The binder covers a patch on an HTH dtxR-type domain-containing protein from Bacillota, where an exposed helix lies beside a short strand and its loop.

Target sequence: MKQKKTVEDYLKAIYTISKRKKVHGADIAAELKVSRPTVSVALRVLSEEGYLFLDDKTREVHLTDRGNEIAEEICERHDTVRKLLVGLGVDEETASADACEIEHLISAESYEAFKALIRSKK

Starting binder, a 71-residue minibinder: SEELRRKMEEFAEFLAKDGYLDAKADGDDEEELEEYMREAAEVFQEQMGASPEEGEEAFQYFLKYAREQAQ

This is the structural model for those sequences.
């Protein structure tokens, strides 16, 4: 059974992939380990809501300013949790995997506390 | 519903472009297109909160639309 992915998961994936190559649906499907039809439906929804658009001919995916803002915030949450875990002695690969799961589960209040903790230790 | 039907039509156009390209890349256009559109309809049903009957209707519409565009 394929894992269900959130809007934030899609935007983060698109943002991350865009740093190394042009983004297409197949790249997103591989990154999130979901089927290409699942990605296609998600891209239509996200486009309609103003987070991204596709080039009509190439089908390259581009984030809007709104989409970029959300993606940057999620990446910051990911990095914050990852750094916290590494600082506590968790190896980098494990910390990154766990950060991917935790970033969607915690409240904004908890995230701010994590961020404050990291800053106070340095 | 009227809103669901409109969404179905909008998604059909979008999916036809993606489904057609994927089917050609995989080399067995008809069978893979059908599988593509069935899975897309399942996701559509979930997104819209639609009944299983409405999901089947979406599948038939997505597939029919895509077949017409491929000609």
């Amino acid at each position: 059974m394929k894992q269900k992915k959130t809007v934030e998961d899609y935007l983060k994936a698109i943002y991350t992939i865009s740093k190394r190559k042009k983004v297409h649906g197949a790249d997103i499907a591989a990154e999130l380990k979901v089927s290409r039809p699942t990605v296609s439906v998600a891209l239509r929804v996200l486009s309609e809501e103003g987070y991204l658009f596709l080039d009509d001919k190439t089908r390259e995916v581009h984030l809007t300013d709104r989409g970029n803002e959300i993606a940057e915030e999620i990446c910051e949450r990911h990095d914050t949790v990852r750094k916290l875990l590494v600082g506590l002695g968790v190896d980098e690969e494990t910390a990154s995997a766990d950060a991917c799961e935790i970033e969607h589960l915690i409240s904004a209040e908890s995230y701010e506390a994590f961020k404050a903790l990291i800053r106070s230790k340095k | 519903s009227e809103e669901l039907r409109r969404k179905m039509e909008e998604f059909a156009e979008f999916l036809a472009k993606d489904g057609y390209l994927d089917a050609k890349a995989d080399g067995d256009d008809e069978e893979e297109l059908e599988e593509y559109m069935r899975e897309a309809a399942e996701v559509f049903q979930e997104q819209m909160g639609a009944s299983p009957e409405e999901g089947e209707e979406a599948f038939q519409y997505f597939l029919k639309y895509a077949r017409e565009q491929a000609q």

The target's helix presents Pro37, Ser40 and Val41 between two positive charges, Arg36 and Arg44, and the strand adds Arg59. The binder meets this surface with the first two of its three helices. All structures and binding effects here come from computation, not experiment. Each mutant is built on, and compared with, the current lead, initially the starting binder. Edits always refer to binder residues.

## Mutant 1: Lys64→Glu

Lys64, in helix 3, has no steady contact with the target. The predicted consequence of Lys64→Glu is preserved binding. Glu64 makes no steady contact either, so the charge reversal probably lies too far away to matter. The edit is not kept.

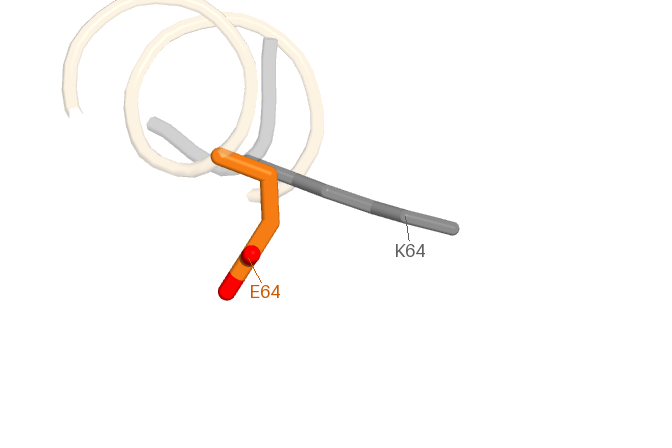
Lys64→Glu, with no target residue near enough to draw; close-ups show old side chains in gray, new ones in orange and target residues in blue. Throughout, dashed lines are the polar contacts of just the one model drawn; a bond that most other predictions lack is treated as absent in the text.

## Mutant 2: Tyr36→Ile

Tyr36, in helix 2, rests against the target's Arg36 and Pro37. There is reason to expect that Tyr36→Ile makes binding much weaker. No reliable placement emerges for this mutant, which is dropped. A flat aromatic ring plausibly covers proline and arginine in a way that a shorter, branched side chain cannot.

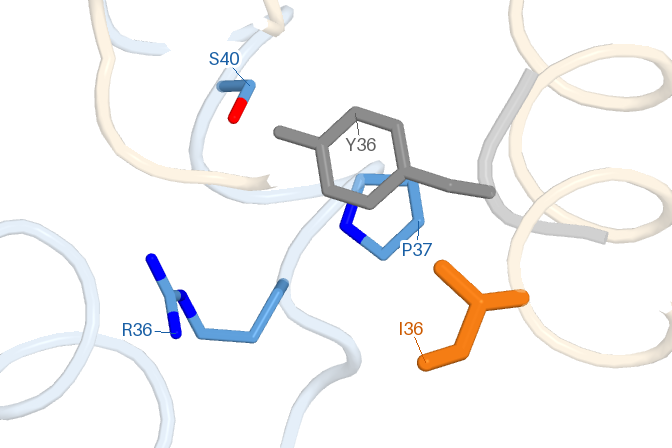
Tyr36→Ile beside the target's Arg36, Pro37 and Ser40.

## Mutant 3: Tyr61→Phe

Tyr61, in helix 3, lies outside the interface. Introducing Tyr61→Phe is predicted to leave binding intact. Phe61 also stays clear of the target, suggesting that the hydroxyl contributes little. The current lead stands.

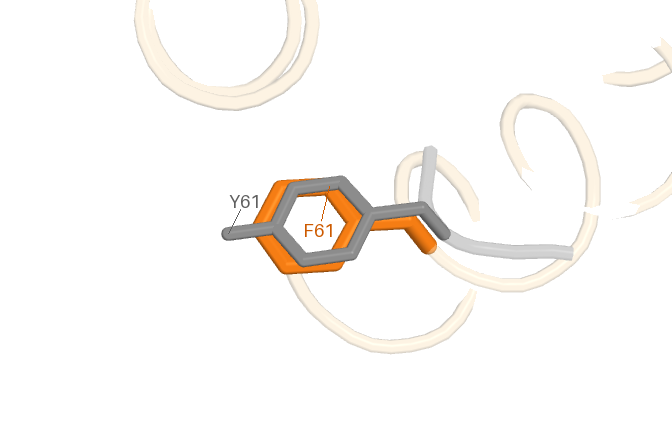
Tyr61→Phe, with no target residue close enough to draw.

## Mutant 4: Ala12→Gln + Lys64→Glu

Neither Ala12, in helix 1, nor Lys64 steadily touches the target. Following these edits, the modelled complex is less stable. Its arrangement is uncertain, and the pair is discarded. Since Lys64→Glu alone was neutral, suspicion falls on Gln12, though no lost contact explains it.

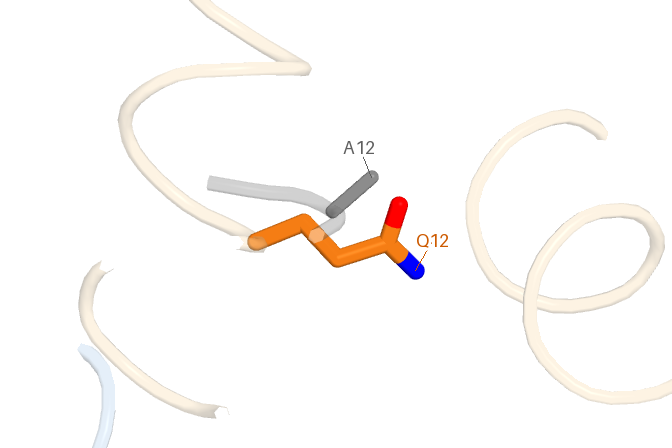
Ala12→Gln laid onto the earlier design's pose, with no target residue in range.

## Mutant 5: Ala40→Ser

Ala40, in helix 2, only grazes the target's Pro37 and Val41. With Ala40→Ser applied, predicted binding is enhanced, and this mutant becomes the current lead.

The binder shifts, and its Ser40 settles against Pro37. Binder Phe14 gains contact with target Val41, Ala25 with Arg59, and Asp28 forms a salt bridge with Arg36. Binder Glu10 and Phe11 let go of target Arg44, and Glu10 escapes the like charge of target Glu48. The benefit may come from this overall reseating more than from the hydroxyl itself.

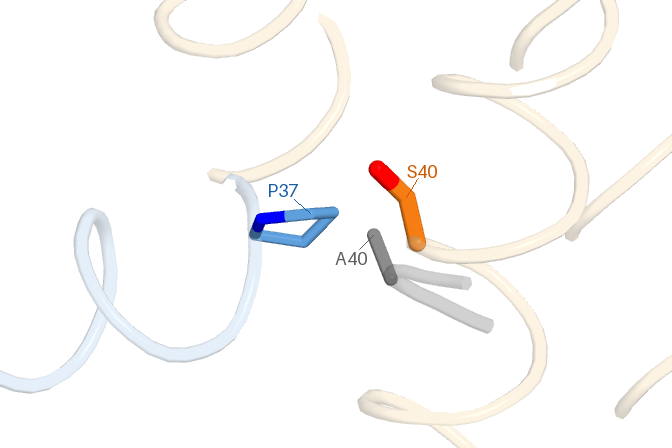
Ala40→Ser at the target's Pro37, with the old binder laid onto the new pose.

## Mutant 6: Ala12→Gln

Ala12 still has no steady partner on the target. Predicted engagement of the target by the Ala12→Gln variant wanes sharply. The binder finds no dependable position, and the edit is set aside. Contacts offer no explanation; an indirect effect within the binder is possible.

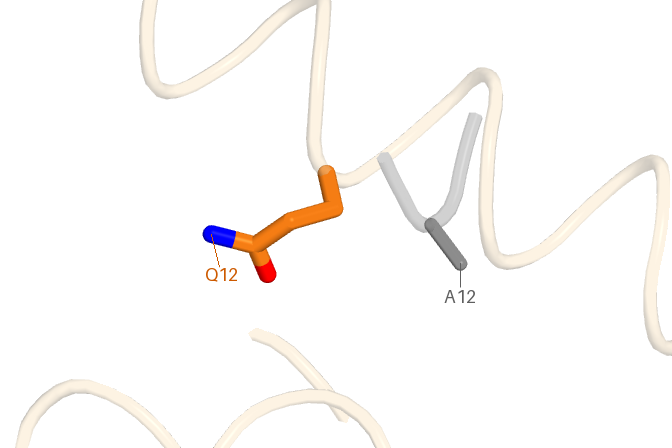
Ala12→Gln laid onto the earlier design's pose, with no target residue nearby.

## Mutant 7: Asp26→Leu + Glu39→Arg

Asp26, in helix 1, forms a salt bridge with the target's Arg36, while Glu39, in helix 2, leans on its Pro37. The computed consequence of the pair is greatly weakened binding. No trustworthy pose results, and both edits are dropped. Removing two acids and adding a positive charge probably suits this arginine-rich surface poorly, but their shares cannot be separated.

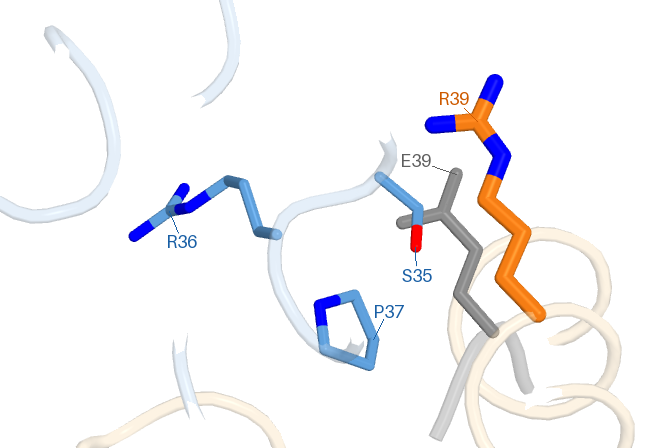
Glu39→Arg beside the target's Ser35, Arg36 and Pro37.

## Mutant 8: Asp22→Val + Glu39→Arg

In the current lead, Asp22 of helix 1 pairs with the target's Arg59, and Glu39 touches its Pro37. We have reason to expect far weaker binding from these edits. Placement is again uncertain, and neither is kept. Arg39 is common to both charge-changing pairs, but each also removes a salt-bridging aspartate, so it cannot take the blame alone.

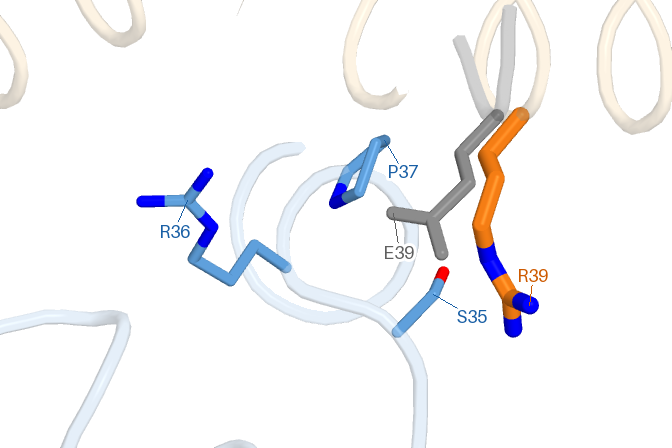
Glu39→Arg laid onto the earlier design's pose, near the target's Ser35, Arg36 and Pro37.

## Mutant 9: Met8→Arg + Ala12→Gln

Met8 and Ala12 sit one turn apart in helix 1, neither in steady contact with the target. Introducing both edits is predicted to raise binding, and the pair passes into the current lead.

Neither new side chain holds onto the target, but binder Phe14 gains contact with target Ser40, and binder Glu39 with target Ser35. Gln12 alone was strongly unfavorable in the same background, so Arg8 makes the difference here, perhaps by altering how helix 1 sits. Whether Arg8 would help without Gln12 is unknown.

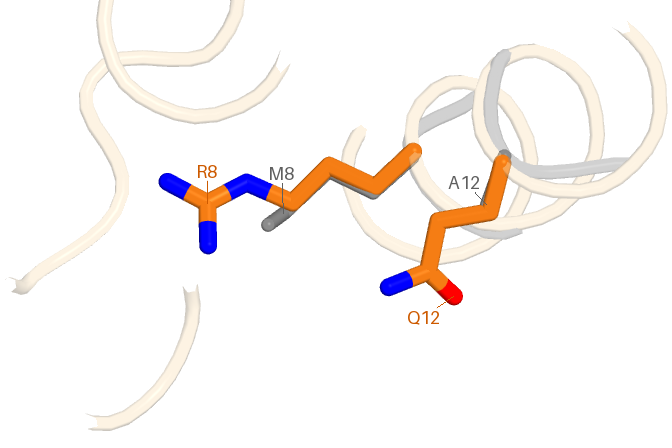
Met8→Arg + Ala12→Gln, with no target residue close enough to draw.

## Mutant 10: Phe14→Pro + Asp28→Gln

Phe14, in helix 1, spans the target's Ser40, Val41 and Arg44; Asp28, in a loop, pairs with its Arg36. Following these edits, the modelled complex is much less stable, and the current lead stays.

Pro14 retains only Arg44, and Gln28 merely brushes Arg36. Binder Asp18 gains a salt bridge to Arg44, while Glu39 loses target Ser35. The missing ring, proline's strain on the helix and the lost charge could all contribute.

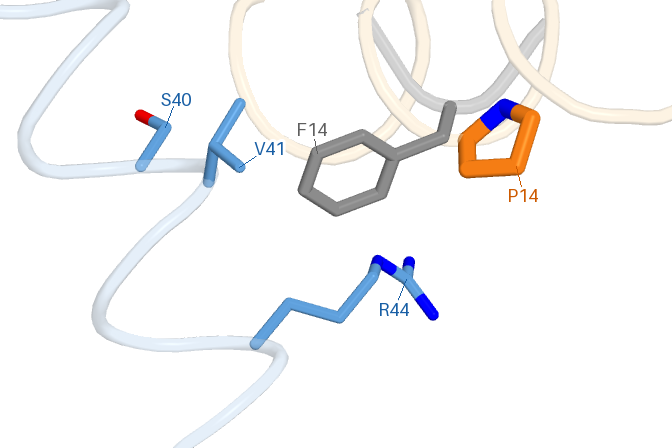
Phe14→Pro facing the target's Ser40, Val41 and Arg44.

## Mutant 11: Ser40→Gly

The binder's Ser40 lies against the target's Pro37. With Ser40→Gly applied, binding is presumably maintained, and the current lead keeps serine. Gly40 hardly reaches Pro37, so that contact seems dispensable. Contacts alone do not explain why glycine matches serine when alanine earlier fell short.

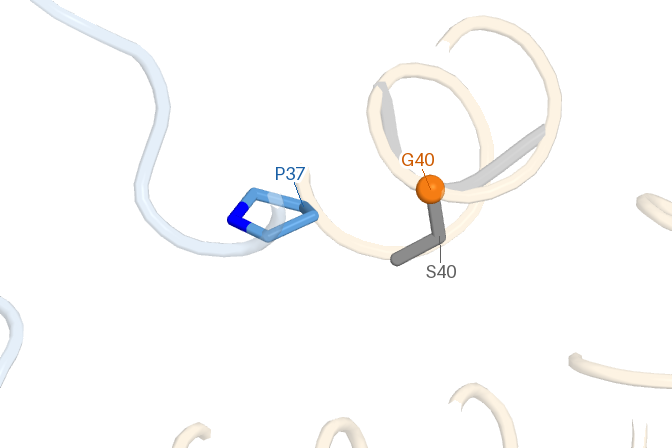
Ser40→Gly beside the target's Pro37.

## Mutant 12: Tyr36→Val + Gln47→Ile

Both positions lie in helix 2, where Tyr36 covers the target's Arg36 and Pro37, and Gln47 skims its Val41. Predicted engagement by this variant falls steeply, and it is discarded.

The binder adopts a different pose. Val36 keeps only Pro37, while Ile47 nestles among target Val7, Ala42, Val45 and Leu46. These new hydrophobic contacts apparently cannot replace the original arrangement. The result echoes Tyr36→Ile, although either edit may contribute.

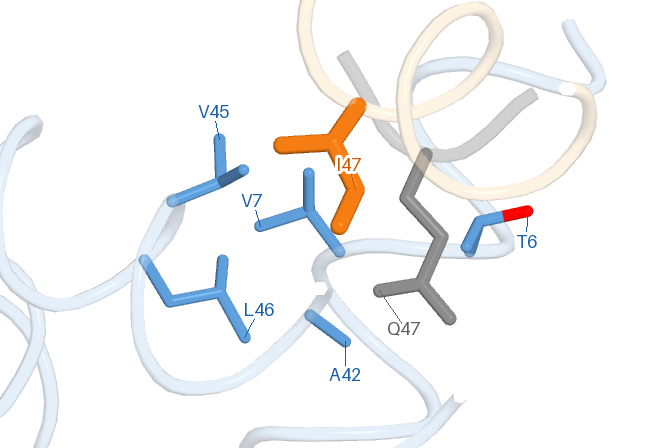
Gln47→Ile near the target's Thr6, Val7, Ala42, Val45 and Leu46, with the old binder laid onto the new pose.

## Mutant 13: Asp18→Phe + Asp22→Glu

Asp18 and Asp22, in helix 1, both form salt bridges with the target's Arg59. The expected consequence of these edits is severely weakened binding, so neither is retained.

Glu22 keeps its bridge, whereas Phe18 simply lies against the arginine. Binder Leu21 and Ala25 lose Arg59, though Tyr36 gains a hydrogen bond to target Ser40. Together, the larger side chains probably disrupt a snug, doubly charged pocket around Arg59.

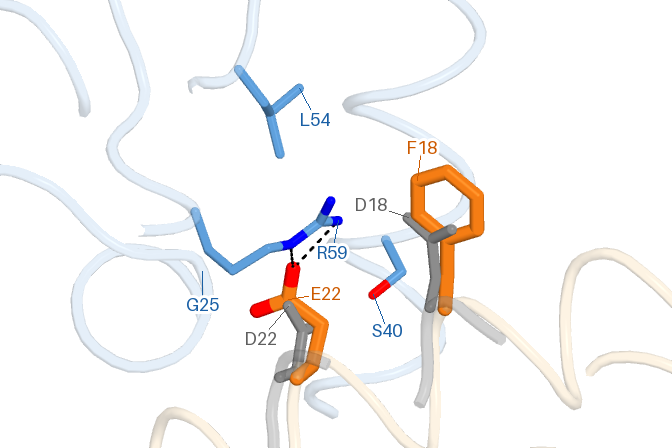
Asp18→Phe + Asp22→Glu near the target's Gly25, Ser40, Leu54 and Arg59.

## Mutant 14: Phe11→Val

Phe11, in helix 1, contacts the target's Val41. There is reason to expect that Phe11→Val makes binding weaker. Val11 has no steady target contact, probably because it is too short to reach this hydrophobic spot. Phenylalanine stays.

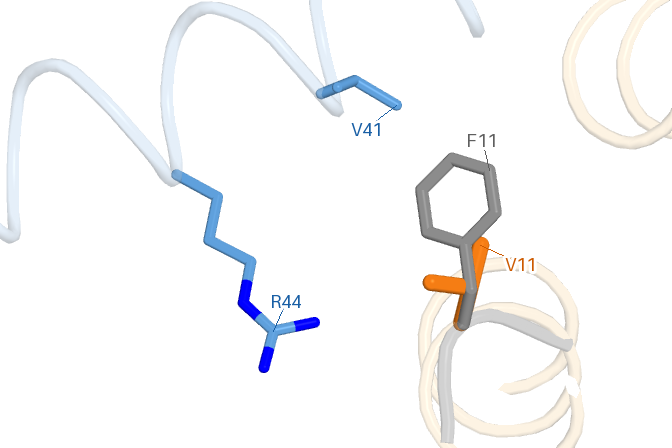
Phe11→Val opposite the target's Val41 and Arg44.

## Mutant 15: Leu21→Trp + Val43→Gln

Leu21, in helix 1, flanks the target's Arg59, and Val43, in helix 2, touches its Pro37. Introducing the pair is predicted to lower binding, leaving the current lead in place. Trp21 still meets Arg59, while Gln43 trades Pro37 for a hydrogen bond to target Thr38. An exposed hydrogen bond may not repay lost nonpolar contact, but tryptophan's shape could also be responsible.

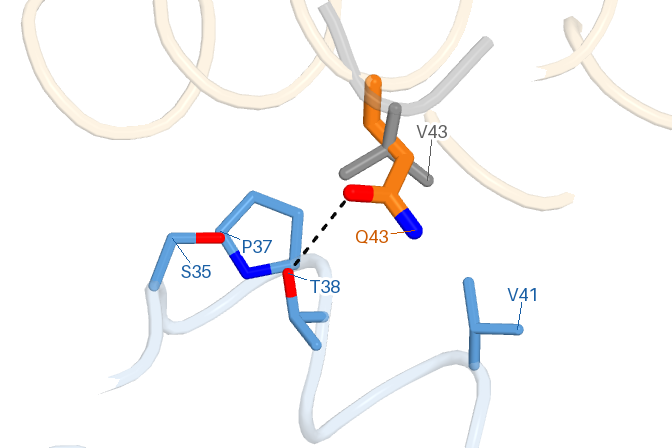
Val43→Gln near the target's Ser35, Pro37, Thr38 and Val41.

## Mutant 16: Leu21→Ile

Leu21 again starts out against the target's Arg59. Following Leu21→Ile, the computed complex is far less stable, and the edit is rejected. Ile21 still touches Arg59, but the binder shifts. Since the two side chains are isomers, shape is the likely cause: isoleucine branches closer to the backbone.

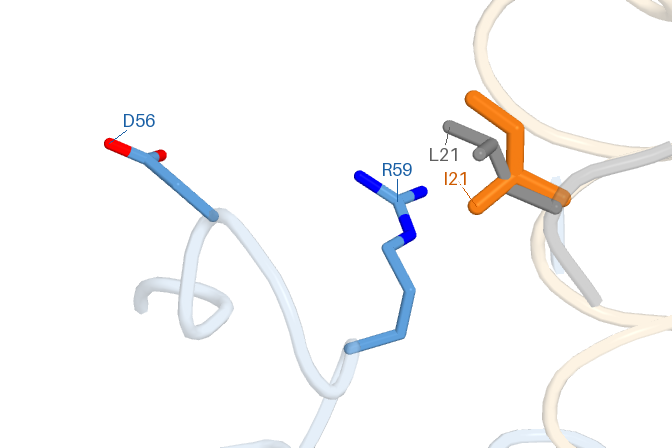
Leu21→Ile beside the target's Asp56 and Arg59.

## What this target wants

The best design overall is mutant 9, carrying Met8→Arg + Ala12→Gln + Ala40→Ser. Its interface is modelled with confidence, and its predicted binding is far stronger than the starting binder's.

Final sequence: SEELRRKREEFQEFLAKDGYLDAKADGDDEEELEEYMRESAEVFQEQMGASPEEGEEAFQYFLKYAREQAQ

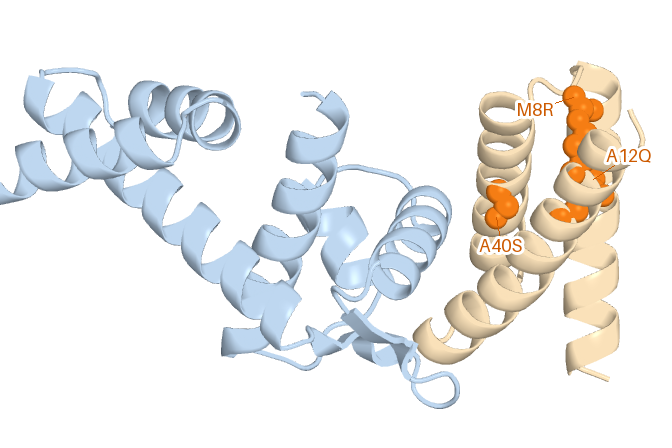
The final complex, with the target pale blue, the binder pale orange and side chains that differ from the start as orange spheres.

The predictions favor acids facing the target's arginines: binder Asp18 and Asp22 at Arg59, and Asp26 and Asp28 at Arg36, although these were only edited in pairs. Leu21 and Ala25 complete the pocket around Arg59, with leucine preferred at position 21.

They also favor aromatic cover for the target's helix, with binder Phe11 and Phe14 over Val41, and Tyr36 over Arg36 and Pro37. Binder Glu39, Val43 and a small residue at position 40, serine or glycine, surround Pro37. Away from the interface, Gln12 is favored only alongside Arg8, while the helix 3 edits make little difference.

The changes to avoid, by these predictions, are shrinking the aromatic residues, making the binding face less negative, and reshaping the side chains around the target's Arg59.